The target was an ATP synthase F1 delta/epsilon subunit N-terminal domain-containing protein from the unclassified Microgenomates group: MIDSKPLSVTILNSESLVATQMATSVTSYNHLGIFDILPRHENFISIIQKQIIIHGVDGKDTAYDINKGVLKVSDDKVDIYLETVTKTATY

The starting design was a 91-residue helical minibinder: SEEELEEMGRELAEEFIERYSPEGLRRLLASLPGVADPEAYSELAGVEQNIEVQYFIIYLYRYLGDPEGEARARRALRRAEALRARLRAAQ

Predicted starting complex, target first:
Amino acid sequence: MIDSKPLSVTILNSESLVATQMATSVTSYNHLGIFDILPRHENFISIIQKQIIIHGVDGKDTAYDINKGVLKVSDDKVDIYLETVTKTATY
Amino acid sequence: SEEELEEMGRELAEEFIERYSPEGLRRLLASLPGVADPEAYSELAGVEQNIEVQYFIIYLYRYLGDPEGEARARRALRRAEALRARLRAAQ
Repeated sequence: MIDSKPLSVTILNSESLVATQMATSVTSYNHLGIFDILPRHENFISIIQKQIIIHGVDGKDTAYDINKGVLKVSDDKVDIYLETVTKTATY
Repeated sequence: SEEELEEMGRELAEEFIERYSPEGLRRLLASLPGVADPEAYSELAGVEQNIEVQYFIIYLYRYLGDPEGEARARRALRRAEALRARLRAAQ
């Protein structure tokens, strides 16, 4: 039995809710490089760039190509605020 | 450097100001409290990401003309800078 809940991910931009989904992990980039957010992650906030990859609980990855945004992690919730939205891909 | 962290935060704030309405920025700022707690960070890189975001928040509150919000963010920035100093001394 896994002891932790999956992540609850919300992505917003200036106009709309871009995505809301449950994930086993989230991958993104900041100016220090690539990083992953797993369940039970410490509280974390970062300016992000390049790409967000949501690794869904269904085993599918959804990628968002981004310019810049801010990412917040607290209590297994990942909230992401983007300046723009470019495209989405499901793998 | 501190100057680079401030510049990153300021530049992102300018991008968001161009795209978000004042009401949208206030909604975003209401969602970010709590993750500014520097005690939740155990690594230097995470604290530096928090510092960048505090500058982002400071510049947004200045744009909105909210000196109380700016003062809160500056207090959070000072706490993050103190934690950074402690972590640097431990390395």

The site spanned target strands carrying N30, F44–I47, K68–K72 and Y81–L82, and loops bearing S14, H31, E42 and E83. Each mutant altered the binder and was compared with the template, the best design up to then. All structures and effects described here are a model's predictions, unverified by measurement.

## Mutant 1

A45T, Q49N and V53A changed helix 3, where A45 grazed target L32, Q49 hydrogen-bonded to target S46, and V53 lay against target I45 and S46. Scoring suggested unchanged binding. N49 kept its bond and added one to target H31, while A53 met target I45 and I47. The shorter side chains apparently sufficed, but the template stayed.

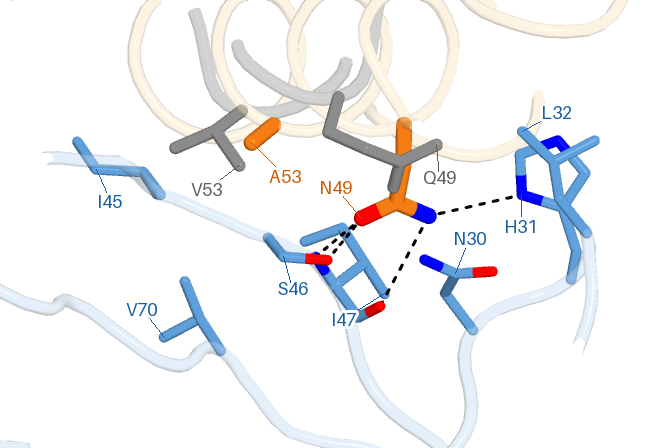
Q49N and V53A near target N30, H31 and I45–I47, with old side chains gray, new ones orange and target residues blue. Only one of the repeated predictions is pictured each time, with dashes for its possible hydrogen bonds; the text counts only contacts that most of the models share.

## Mutant 2

R19K replaced a helix 1 arginine that formed a salt bridge with target E83 and a backbone hydrogen bond with target S14. With this variant, binding was expected to stay level with the template. K19 only brushed those residues, suggesting that neither link was essential.

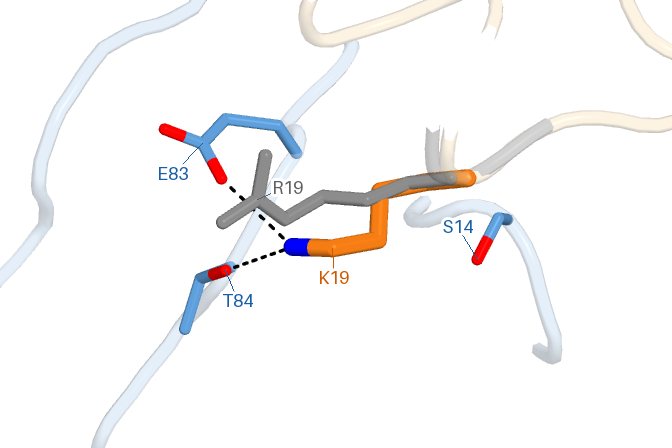
R19K beside target S14, E83 and T84.

## Mutant 3

S31E replaced a helix 2 serine that hydrogen-bonded to target Y81 and, through backbone, to target K72. It was predicted to strengthen binding and became the template. E31 touched both only lightly, so the contacts did not explain the gain, though attraction to the positive lysine was plausible.

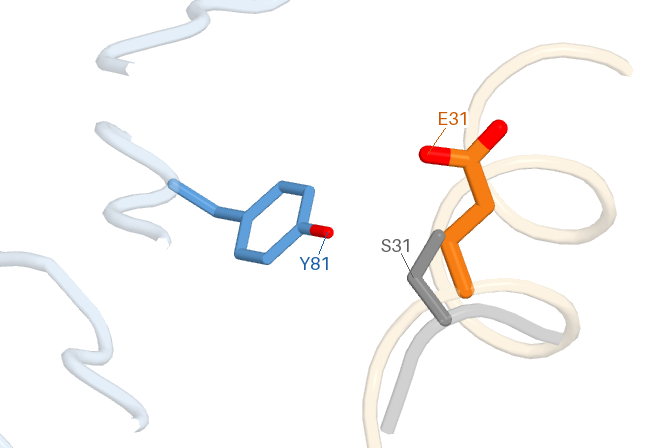
S31E beside target Y81.

## Mutant 4

Y20F and E52N changed a loop tyrosine hydrogen-bonded to the target's L82 backbone and a helix 3 glutamate bonded to target H31. The pair was flagged as a possible affinity loss. F20 still met target N13 and S14 but lacked the donor hydroxyl, and N52 lay against target I47. Either lost bond could have mattered.

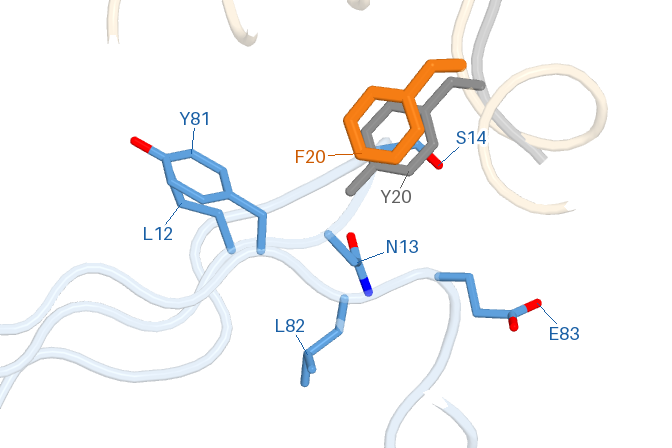
Y20F among target N13, S14, Y81 and L82.

## Mutant 5

F16Q, Q49E and N50S came together. F16, in helix 1, rested against target G69 and Y81–E83, Q49 bonded to target S46, and N50 touched target I45. Scoring suggested far poorer binding. The model could not place the binder reliably. Losing the aromatic ring was a plausible cause, inseparable here from the other mutations.

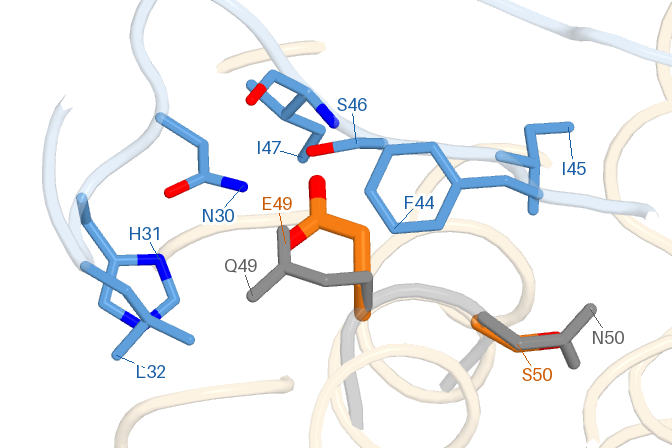
Q49E and N50S, laid onto the template's pose, near target N30, H31 and F44–I47.

## Mutant 6

Y41R, Q49M and V53I altered residues facing target F44–S46, including a loop tyrosine bonded to the target's I45 backbone. Binding was expected to fall below the template's. R41 scarcely reached target F44, M49 could not keep the bond to target S46, and I53 added target I47. The extra nonpolar contact probably failed to repay the lost hydrogen bonds.

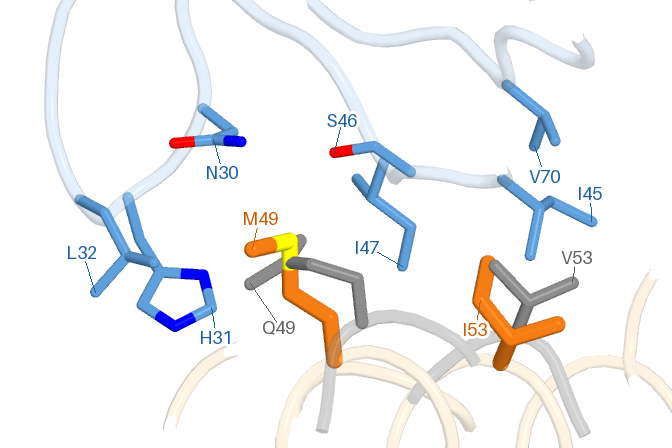
Q49M and V53I near target N30–L32 and I45–I47.

## Mutant 7

M8I replaced a helix 1 methionine lying against target H31. It was predicted to leave binding unchanged. The shorter, branched I8 only skimmed target H31 and I47, so the methionine's contact probably contributed little.

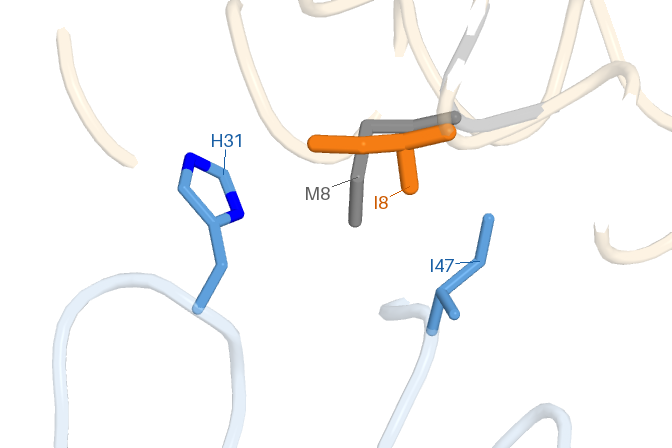
M8I beside target H31 and I47.

## Mutant 8

L12H replaced a helix 1 leucine nestled against target I47 and K68. It was flagged as a possible affinity loss. H12 kept both neighbors, but its polar ring probably suited the isoleucine and the lysine's aliphatic stem less well.

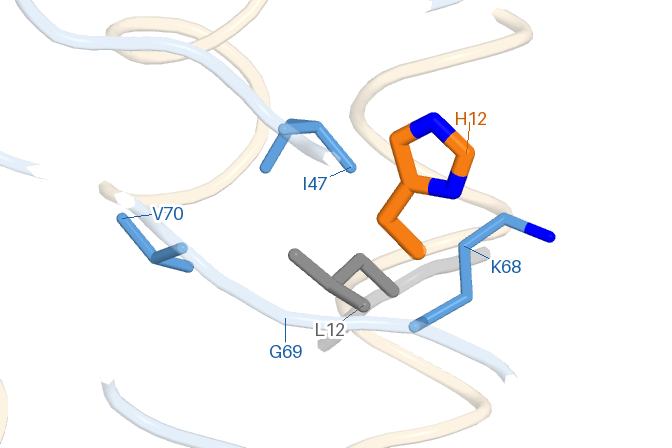
L12H beside target I47 and K68–V70.

## Mutant 9

L32Y, G46Y and E52W added three aromatics. The binder's loop residue L32 had touched target I45, V70 and Y81, G46 had grazed target F44, and E52 had bonded to target H31. Scoring suggested much poorer binding. Y32 kept only target I45, Y46 met target L32 and F44, and W52 met target I47. Binder F16 lost target L82 and E83, as though the added bulk disturbed the fit.

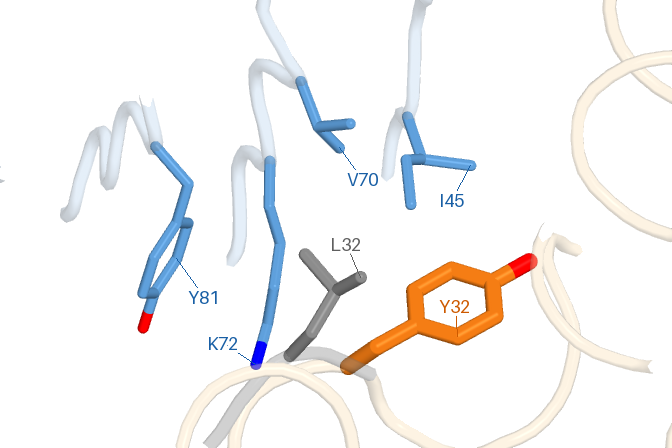
L32Y among target I45, V70, K72 and Y81.

## Mutant 10

F16W enlarged the ring seated against target G69 and Y81–E83. Binding was expected to drop far below the template's. W16 kept those neighbors and added target V70, but binder Y20 lost target N13 and binder N50 lost target I45. The indole was probably too large, displacing other parts of the binder.

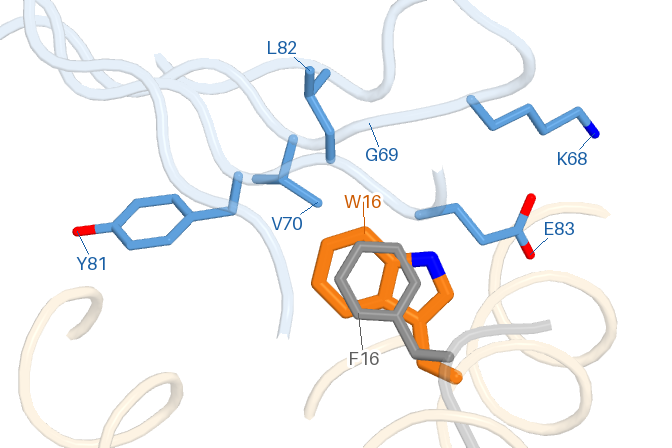
F16W among target G69, V70 and Y81–E83.

## Mutant 11

E43S changed a loop residue with no lasting target contact, and G46A a helix 3 glycine that grazed target F44. Together they were predicted to strengthen binding and became the template. A46 settled against target F44, while S43 stayed clear. Binder Q49 gained hydrogen bonds to target N30 and H31, and binder R19 one to the target's E83 backbone. The methyl may have filled a gap and steadied the helix, though neither mutation was tried alone.

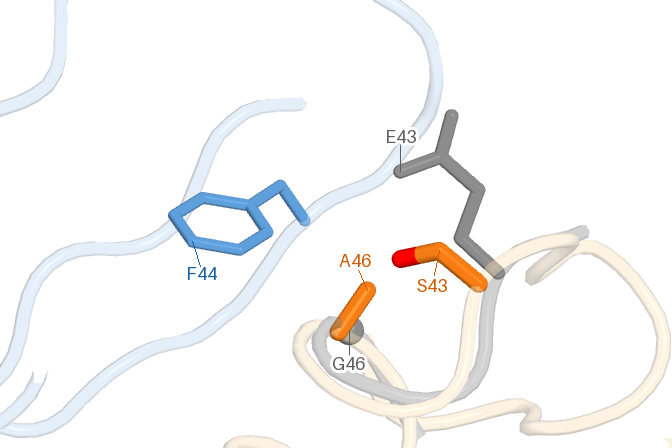
G46A and E43S, with target F44.

## Mutant 12

M8I again replaced the methionine against target H31, now in the updated template. It was flagged as probably neutral for affinity. I8 made only glancing contact, and binder R19 lost its bond to the target's E83 backbone, suggesting that both interactions were minor.

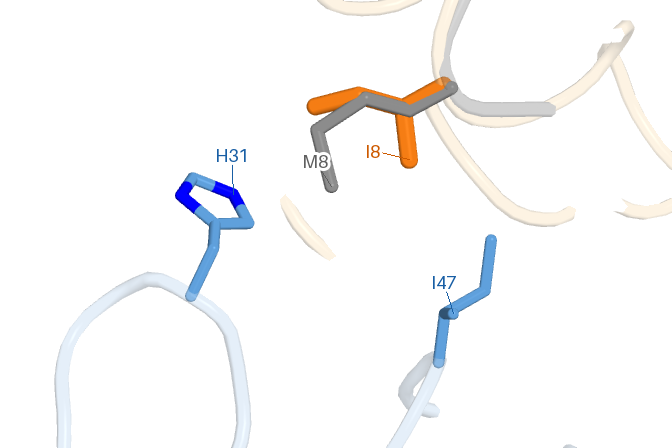
M8I near target H31 and I47.

## Mutant 13

F16L and L32S removed the ring against target G69 and Y81–E83 and the leucine then touching target I45 and K72. Scoring suggested far poorer binding. The binder shifted: L16 reached only target V70, S32 made no lasting contact, and binder R19 lost its salt bridge. The two larger hydrophobic residues had probably helped hold the pose.

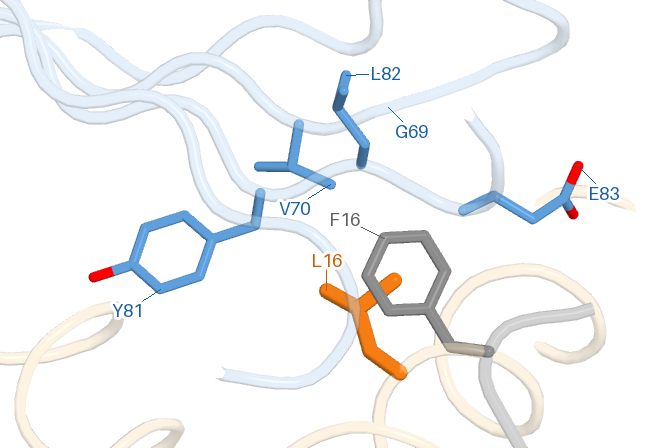
F16L among target G69, V70 and Y81–E83.

## Mutant 14

M8I, Y20W and A82E changed the methionine at target H31, the tyrosine bonded to the target's L82 backbone, and a helix 4 alanine outside the interface. Binding was expected to stay level, and the template remained. W20 kept the bond, presumably through its indole NH, and added target Y81. I8 made faint contact and E82 none that lasted.

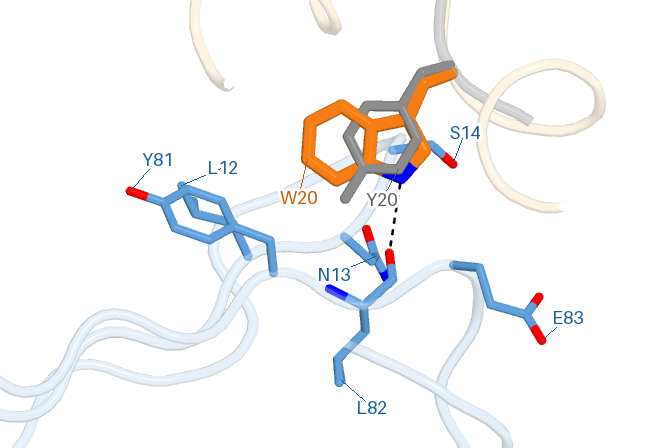
Y20W among target L12–S14, Y81 and L82.

## Mutant 15

F16K, V35F and A40K changed the ring against target G69 and Y81–E83, a loop valine touching target K72, and a loop alanine grazing target E42. They were predicted to weaken binding sharply. No reliable binding arrangement emerged. Burying a charge in place of F16 would likely be costly, although the other mutations could have contributed.

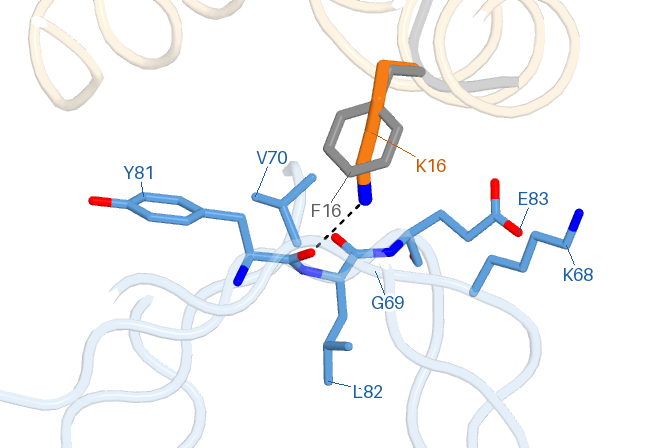
F16K among target G69, V70 and Y81–E83.

## Mutant 16

L5A, Y20W and E31D came together. L5, in helix 1, had no lasting target contact, and Y20 bonded to the target's L82 backbone. In this template, E31 formed a salt bridge with target K72 but sat near the like-charged target D79. The set was flagged as a possible affinity gain and became the template.

W20 kept the backbone bond and added target L12 and Y81. D31 lost the salt bridge but escaped target D79 and hydrogen-bonded to target Y81, while A5 stayed clear. The shorter acid may have fitted better, but no single mutation could be credited.

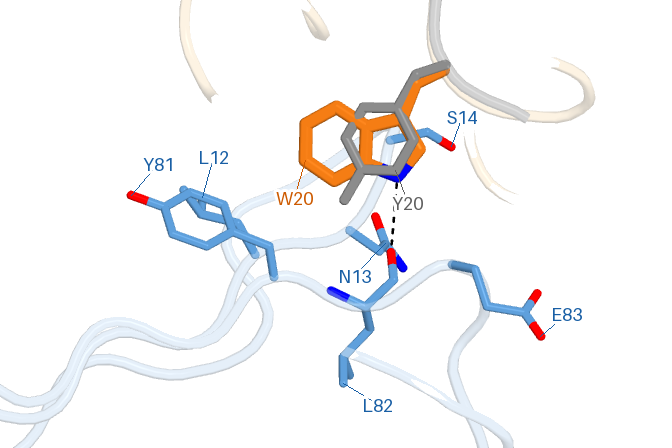
Y20W beside target L12–S14 and Y81–E83.

## Mutant 17

M8E, G9S and F56A changed helix 1 residues touching target H31 and I47, and a helix 3 ring against target V70. Scoring suggested poorer binding. E8 gained a salt bridge with target K68 and S9 still grazed target I47, but A56 lost contact. Binder W20 and A46 also lost neighbors. The new charge pairing probably could not offset the lost packing.

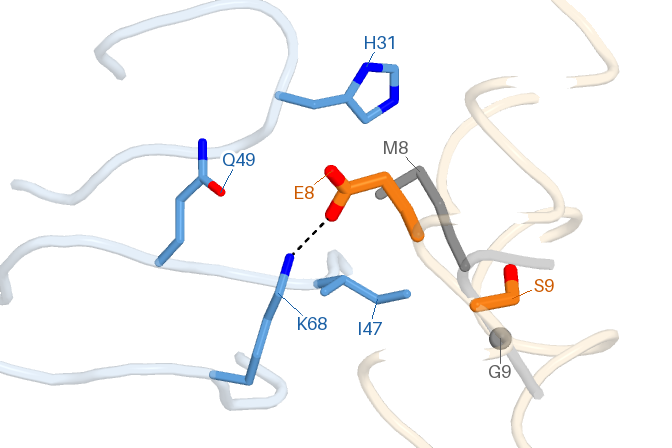
M8E and G9S near target H31, I47, Q49 and K68.

## What the predictions favored

Mutant 16 was the best design, carrying L5A, Y20W, S31D, E43S and G46A. It had a confidently modelled interface and was predicted to bind far better than the start: SEEEAEEMGRELAEEFIERWSPEGLRRLLADLPGVADPEAYSSLAAVEQNIEVQYFIIYLYRYLGDPEGEARARRALRRAEALRARLRAAQ

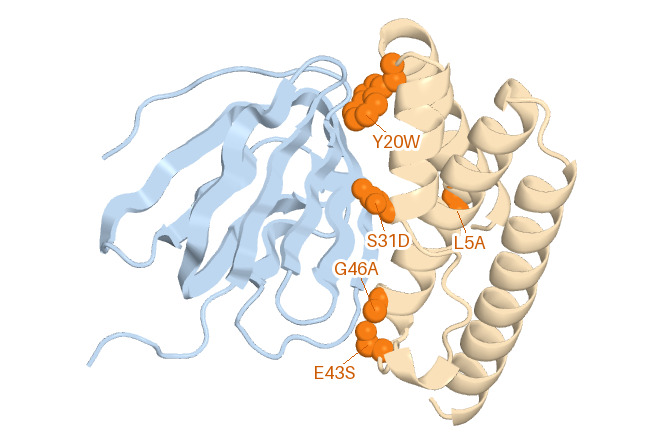
The final complex, with the target pale blue, the binder pale orange and side chains that differ from the start as orange spheres.

The predictions most clearly favored phenylalanine at binder position 16, against target G69 and Y81–E83. Every mutant replacing it fared far worse, although only tryptophan was tried alone. They also favored leucine at binder position 12 and, on evidence from combined mutations, leucine at 32, alanine at 46 against target F44, and phenylalanine at 56 against target V70.

Among the binder's polar contacts, they favored an aromatic hydrogen-bond donor at 20 for the target's L82 backbone, an acid at 31 near target K72 and Y81, an amide at 49 for target S46, and glutamate at 52 for target H31. Binder positions 8 and 19 tolerated conservative swaps. The changes to avoid were polar residues at 12, 16 or 32, crowding with large aromatics, and trading hydrogen bonds for nonpolar contact.